Nanobody substitutions against a DUF6883 domain-containing protein

The target is a DUF6883 domain-containing protein from Alphaproteobacteria.

Target sequence: MPVLPNIDEAVVETAKISDYLLSESHPQGSTKAQYFMRFGFDASRPEEFQAAIMLHAKHNEVTASERNRFGVKHVIEGPLETPDGRNPVVRSIWFIAENEAAPRLVTVVPIGSGRQ

Starting nanobody, numbered sequentially along the chain: EVQLVESGGGVVQPGGSLRLSCAASGFTFNTAAMYWYRQAAGIERELIAAILRGGITLYVDSVKGRFTISRDNSENTMYLQMNSLRAEDTGLYYCARRTGDDDVSFSESKIDSWGQGTLVTVSS

Folding the sequences together gives this model.
Amino acid sequence: MPVLPNIDEAVVETAKISDYLLSESHPQGSTKAQYFMRFGFDASRPEEFQAAIMLHAKHNEVTASERNRFGVKHVIEGPLETPDGRNPVVRSIWFIAENEAAPRLVTVVPIGSGRQ
Amino acid sequence: EVQLVESGGGVVQPGGSLRLSCAASGFTFNTAAMYWYRQAAGIERELIAAILRGGITLYVDSVKGRFTISRDNSENTMYLQMNSLRAEDTGLYYCARRTGDDDVSFSESKIDSWGQGTLVTVSS
């Protein structure tokens, strides 16, 4: 499978991390935040999670792609480098809008059980 | 309970402008993807604009450059600024919210909440 197109221009919005992915107070996102914080990520330093997500996209292959009327969605699966070194396998989803080059992070989800 | 209430529709001449509002309640607004659809008489409802988590905006070609979607998280309100209006923009405009993390899957089957719509009529 190919790598994410234009990965060097990829965007992970800080607000998506601080307000959703690492937000324990978010009604829909809090379980996800608890999962990632258990591996050592800290909501007060979102740049570390941002960097880990970028490395995840750079080091793992695209496992699925789907075109829709607004662009192309790419799915990447593989280990996420975590502060505690356990490096769980996650799925990151990226979107390249029609007529734009830069991939943008949609979400990151654990694959399988988070009990490990 | 999720509620979406559109307002700001009306009658306007070609070339004119309107600003639609969608007042939202019952969910965490600032992290929700929000959408504008429109429906002309006798035609199926079509997605025209989206504002995704993280603030990315998307538009169909027929409105790109003329319409601007925005949100004010302090007022829990989404807006659609419509400029250079044309007769084909006439229709019922709905705001919509979807569930789930994948805000770029634009199927209507993933929309969990709709407003009742606000009518825009562009006529000379």
């Amino acid at each position: 499978m190919p790598v994410l197109p234009n990965i060097d221009e990829a965007v992970v919005e800080t607000a998506k991390i601080s307000d959703y992915l690492l937000s324990e107070s978010h009604p829909q996102g809090s379980t996800k935040a608890q999962y990632f914080m258990r591996f050592g990520f800290d909501a007060s330093r979102p740049e570390e999670f941002q960097a880990a997500i970028m490395l995840h996209a750079k080091h793992n292959e695209v496992t699925a792609s789907e075109r829709n009327r607004f662009g192309v969605k790419h799915v990447i699966e593989g280990p996420l480098e975590t502060p505690d070194g356990r490096n769980p396998v996650v799925r990151s989803i990226w979107f390249i809008a029609e007529n734009e080059a830069a991939p943008r992070l949609v979400t990151v989800v654990p694959i399988g059980s988070g009990r490990q | 309970e999720v509620q979406l209430v559109e307002s700001g529709g009306g009658v306007v001449q070609p070339g004119g402008s309107l600003r639609l509002s969608c007042a939202a309640s019952g969910f965490t607004f600032n992290t929700a993807a929000m959408y504008w659809y429109r429906q002309a008489a006798g035609i199926e409802r079509e997605l025209i604009a989206a504002i995704l988590r993280g603030g990315i905006t998307l538009y169909v070609d027929s409105v790109k450059g003329r319409f601007t979607i925005s949100r004010d998280n302090s007022e829990n309100t989404m807006y659609l600024q419509m400029n250079s209006l044309r007769a084909e923009d006439t229709g019922l405009y709905y705001c919509a919210r979807r569930t789930g993390d994948d805000d770029v899957s634009f199927s209507e089957s993933k929309i969990d909440s709709w407003g009742q719509g606000t009518l825009v009529t562009v006529s000379s």

Every structure and every effect on binding described here comes from computation, not from an experiment.

Q: What does the framework substitution Leu58Val do to the starting nanobody?

A: It is predicted to make little difference. Both leucine and the shorter valine rest against the target's Phe70, so this hydrophobic contact seems to tolerate some trimming. The starting design remains the parent, meaning the best design so far, on which each step builds.

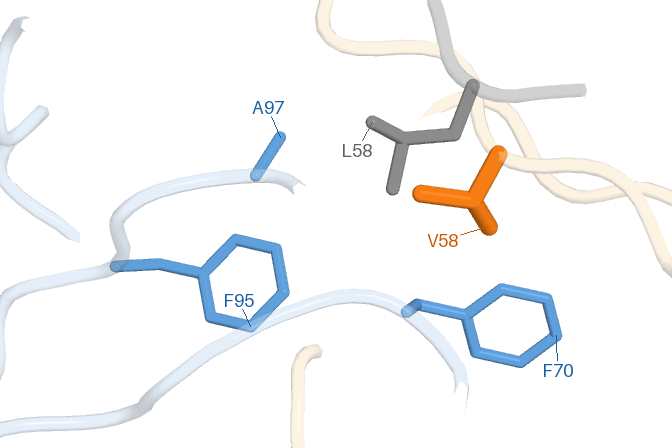
Leu58Val near target Phe70, Phe95 and Ala97, with the old side chain gray, the new one orange and target residues blue. In every panel, a dashed line is a polar contact in that particular model; the description keeps to bonds found in a majority of the models.

Q: How do Asp103Ser and Val104Ile fare together in CDR3?

A: The pair is expected to hurt and is dropped. In the parent, Asp103 only grazes target Val106, while Val104 nestles against target Lys73, Phe95 and Val106 and makes a backbone hydrogen bond to Asn68. Isoleucine may crowd that site, but the variant cannot be placed reliably, and either substitution could be responsible.

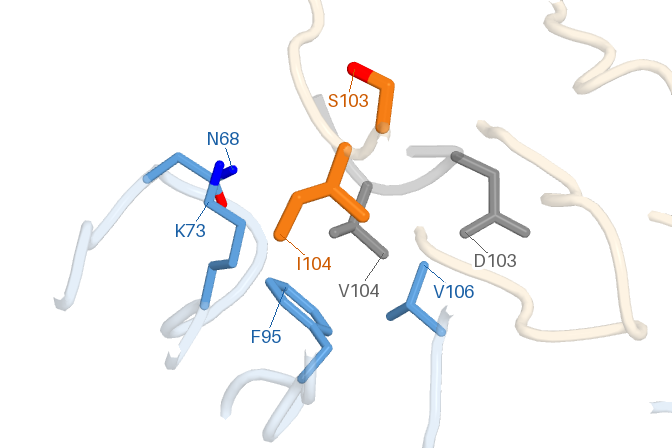
Val104Ile and Asp103Ser with target Asn68, Lys73, Phe95 and Val106.

Q: What about Asp101Ile, in the same loop?

A: This step is predicted to destabilize the complex, so the parent stays. Asp101 forms a salt bridge with target Lys32, hydrogen-bonds to Tyr20 and touches Thr107. The variant's binding geometry is uncertain, but a hydrocarbon side chain can supply neither polar interaction, which probably explains the loss.

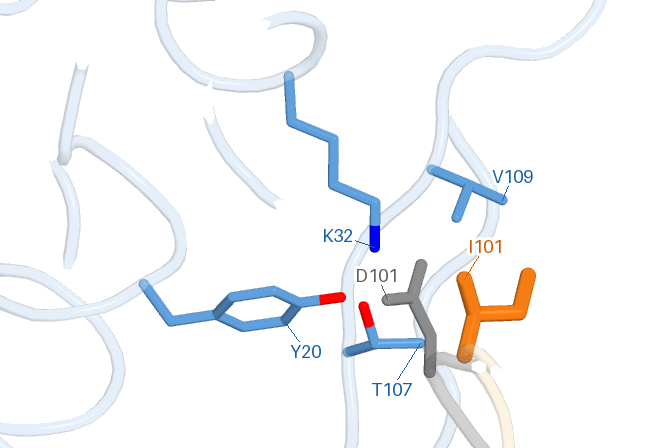
Asp101Ile with target Tyr20, Lys32, Thr107 and Val109.

Q: What happens with Ile56Tyr in CDR2?

A: It is expected to help, and the variant becomes the parent. Isoleucine lies against the target's Arg104. Tyrosine keeps that contact and also reaches Ala97 and Glu100. A long aromatic side chain with a polar tip plausibly suits this patch, where a small hydrophobic residue sits among charged ones.

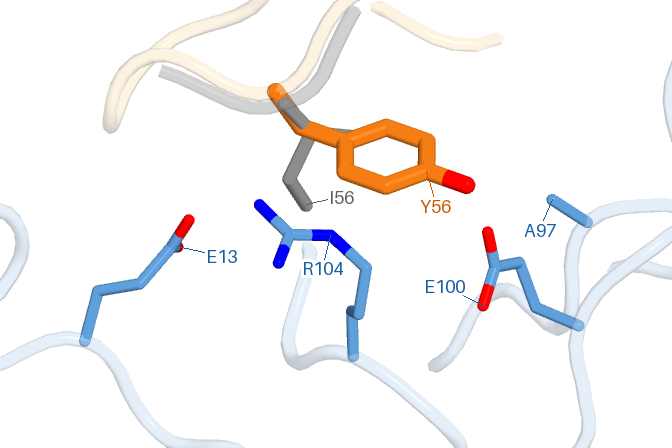
Ile56Tyr with target Glu13, Ala97, Glu100 and Arg104.

Q: How does the design respond to Ser105Asp in CDR3?

A: Predicted binding is essentially unchanged, and serine stays. Neither residue holds a lasting contact with the target, so the added charge apparently has no partner.

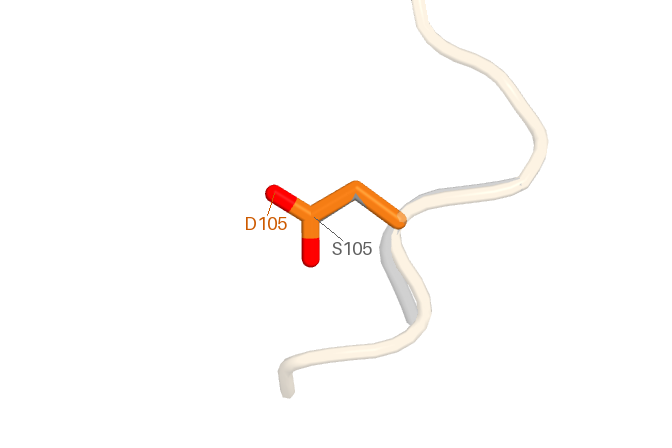
Ser105Asp, with no target residue near enough to draw.

Q: What comes of combining Thr31Leu in CDR1 with Asp102Gln in CDR3?

A: The combination is predicted to destabilize the complex severely and is discarded. The parent's Thr31 touches target Asp19 and hydrogen-bonds to His26, while its Asp102 forms a salt bridge with target Lys73. Leucine removes the hydroxyl and glutamine removes the charge. Either loss could matter, and there is no dependable model of the variant to separate them.

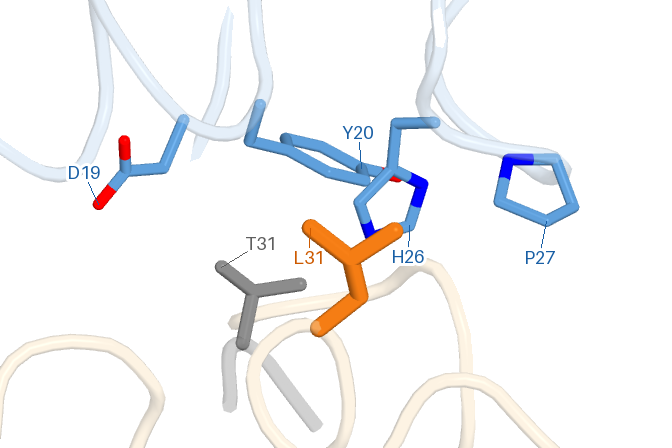
Thr31Leu, overlaid on the parent's pose, with target Asp19, Tyr20, His26 and Pro27.

Q: And Gly55Ala in CDR2 together with Asp102Leu?

A: These are expected to hurt badly, so neither is kept. The binder's Gly55 merely brushes target Glu13, whereas Asp102 pairs with target Lys73, as leucine cannot. How the variant would sit is unclear. Like the previous step, this one removes the charge at 102, which casts suspicion on the lost salt bridge without isolating it.

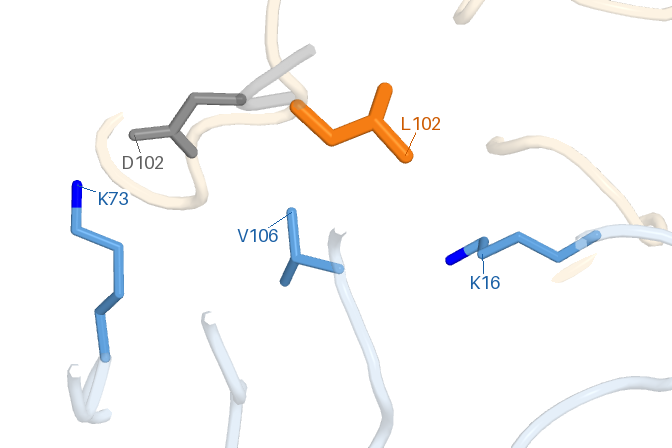
Asp102Leu, overlaid on the parent's pose, with target Lys16, Lys73 and Val106.

Q: What does Asp102Glu do alone?

A: It is predicted to destabilize the complex, and aspartate is retained. Glutamate preserves the salt bridge to target Lys73 and even adds contact with Ile93, so the contacts do not explain the result. Perhaps the longer, more flexible side chain is harder to accommodate.

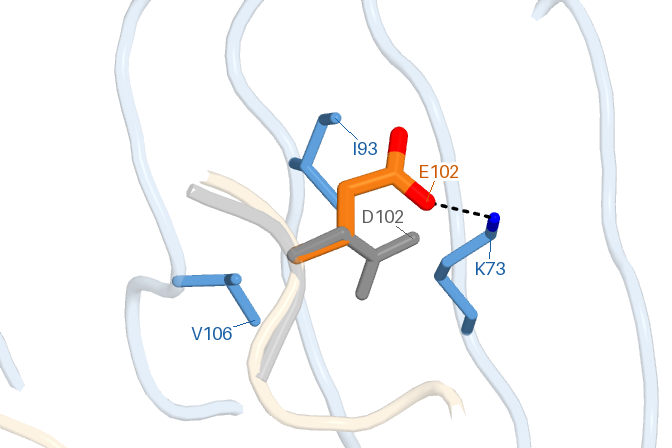
Asp102Glu with target Lys73, Ile93 and Val106.

Q: How does the same exchange play out next door, as Asp101Glu?

A: Little change in binding is expected, and the parent stands. Glutamate still engages target Tyr20 and Lys32, while its packing shifts from Thr107 to Val109. Elsewhere, the binder's Asp102 gains contact with target Ile93, and its Thr31 loses the hydrogen bond to target His26. Position 101 appears less particular about length than 102.

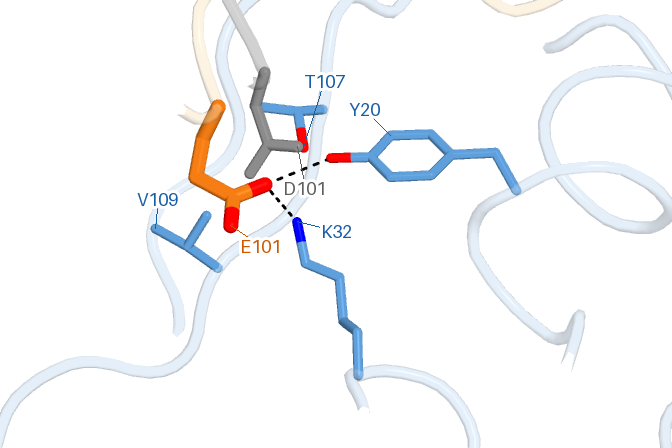
Asp101Glu with target Tyr20, Lys32, Thr107 and Val109.

Q: What if the substitution is Asp101Ala?

A: Alanine is expected to hurt and is not adopted. It still touches target Thr107 but gives up the hydrogen bond to Tyr20 and the salt bridge to Lys32. With glutamate tolerated and both isoleucine and alanine disfavored, the carboxylate looks like the important feature.

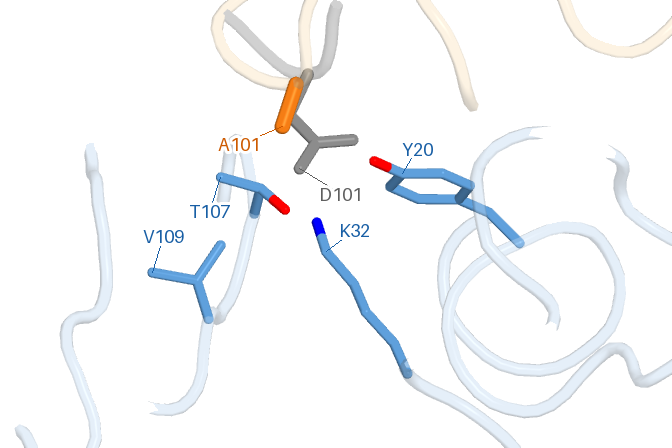
Asp101Ala with target Tyr20, Lys32, Thr107 and Val109.

Q: Back in CDR2, what is the effect of Gly55Asn?

A: The prediction is about level with the parent, which keeps its glycine. The faint contact with target Glu13 disappears, and asparagine finds no consistent partner. The binder's Asp101 picks up target Val109, while its Thr31 loses touch with target Asp19. Glycine does not seem essential here.

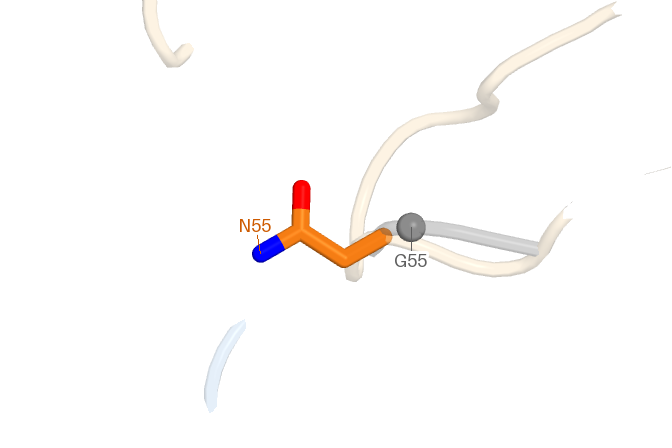
Gly55Asn, with no target residue within drawing range.

Q: Where does Arg53Ser, also in CDR2, leave the design?

A: Predicted stability stays about the same, so arginine remains. Its hydrogen bond to target Gln28 gives way to one from serine to target Lys16. The binder's Asp101 also gains packing against target Tyr20 and a hydrogen bond to Thr107. These exchanges may roughly cancel.

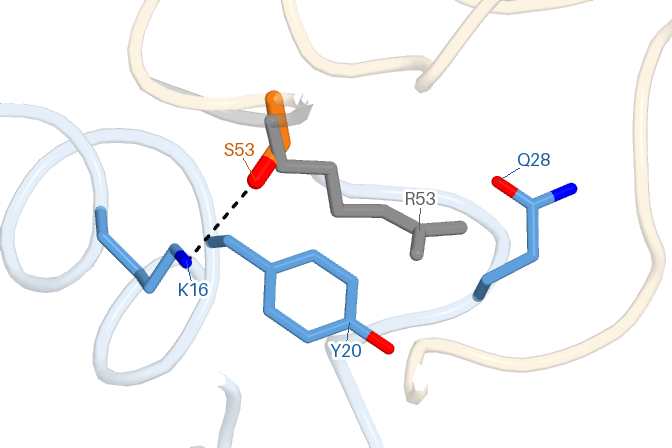
Arg53Ser with target Lys16, Tyr20 and Gln28.

Q: What follows from Phe106Tyr in CDR3?

A: The substitution is predicted to destabilize the complex and is set aside. Both rings lie against target Asn68 and Phe70, so the contacts offer no clear cause. One possibility is that the added hydroxyl is partly shielded from water without gaining a hydrogen bond in return.

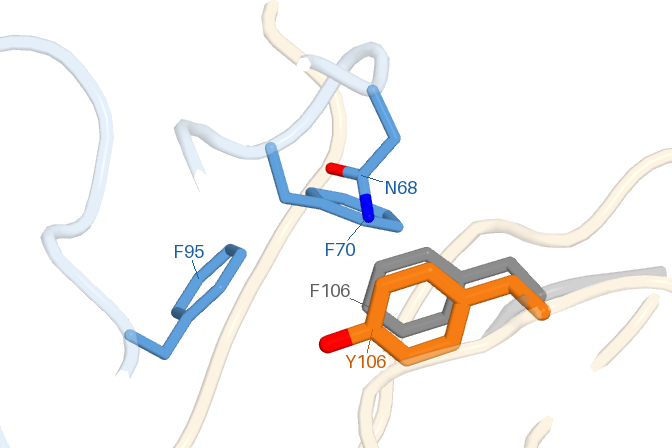
Phe106Tyr with target Asn68, Phe70 and Phe95.

Q: How do Gly54Arg in CDR2 and Val104His in CDR3 work out?

A: Together they are expected to hurt greatly, and the parent is unchanged. Gly54 only skims target Glu13, while Val104 fits against target Lys73, Phe95 and Val106. The bulkier, more polar histidine may not suit that site, consistent with the earlier pair containing Val104Ile. However, no trustworthy arrangement emerges for this variant, and the arginine could also be at fault.

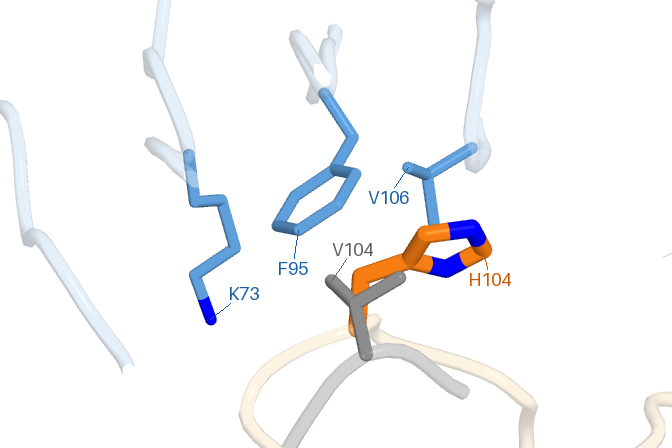
Val104His with target Lys73, Phe95 and Val106.

Q: What about Thr31Ser in CDR1 with Ile111Val in CDR3?

A: This pair is predicted to stabilize the complex, and both pass into the new parent. Threonine touches target Asp19 and His26 and hydrogen-bonds to the latter, whereas serine bonds to the backbone of Asp19. Neither residue at binder position 111 stays in contact with the target. The redirected hydrogen bond is a tempting explanation, but an indirect effect of Val111 cannot be excluded.

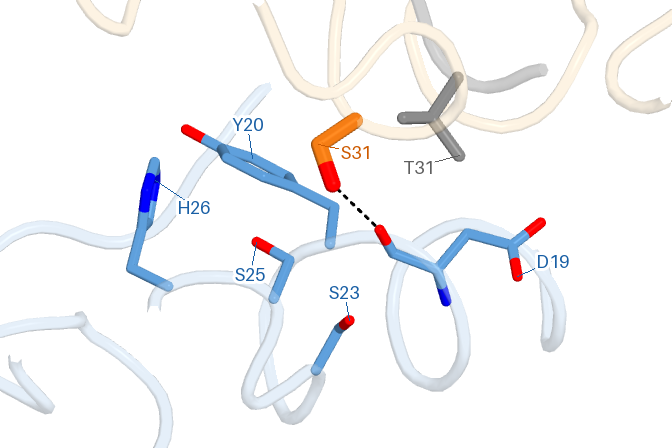
Thr31Ser with target Asp19, Tyr20, Ser23, Ser25 and His26.

Q: What does the neighboring substitution Asn30Ser do?

A: It is expected to help and is carried forward. Asparagine and serine both make only glancing contact with target Asp19, which explains little. The binder's Thr28 does gain contact with target His26, suggesting that the smaller residue lets CDR1 settle differently.

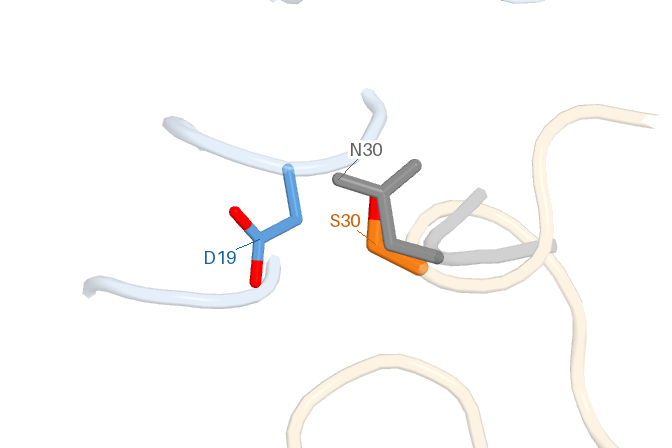
Asn30Ser with target Asp19.

The best design of the series carries Asn30Ser, Thr31Ser, Ile56Tyr and Ile111Val. It is predicted to form a far more stable complex than the starting nanobody, with moderate confidence in the modelled interface.

Final sequence: EVQLVESGGGVVQPGGSLRLSCAASGFTFSSAAMYWYRQAAGIERELIAAILRGGYTLYVDSVKGRFTISRDNSENTMYLQMNSLRAEDTGLYYCARRTGDDDVSFSESKVDSWGQGTLVTVSS

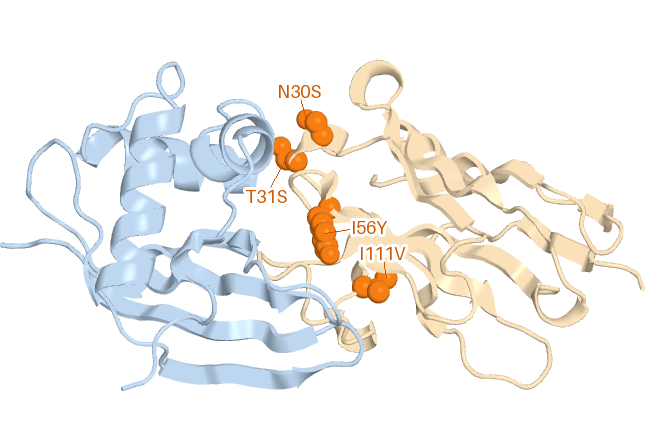
The whole final complex, with the target pale blue, the binder pale orange and side chains that differ from the start as orange spheres.

Against this target, the predictions favor an acidic CDR3 facing a group of lysines. In the final model, binder Asp101, Asp102 and Asp103 pair with target Lys32, Lys73 and Lys16, respectively. Position 101, which also hydrogen-bonds to target Tyr20, accepts either aspartate or glutamate, while 102 does best with aspartate.

Beside these charges, the predictions favor closely fitted hydrophobic residues. Binder Val104 sits against target Lys73, Phe95 and Val106. The binder's Phe106 joins its framework residues Leu47, Leu58 and Val60 around target Phe70, with valine tolerated at 58. In CDR2, tyrosine is preferred at 56, where it spans target Ala97, Glu100 and Arg104 and, in the final model, hydrogen-bonds to Glu100. In CDR1, small polar serines at 30 and 31 suit the surface near target Asp19 and His26, although Ser31 is supported only in combination with Val111.

The substitutions tried singly at binder positions 53, 55 and 105 make little predicted difference. The predictions argue against nonpolar residues at 101, a longer acid at 102 and a ring hydroxyl at 106. On the less certain evidence of paired substitutions, they also argue against removing the charge at 102 or enlarging Val104.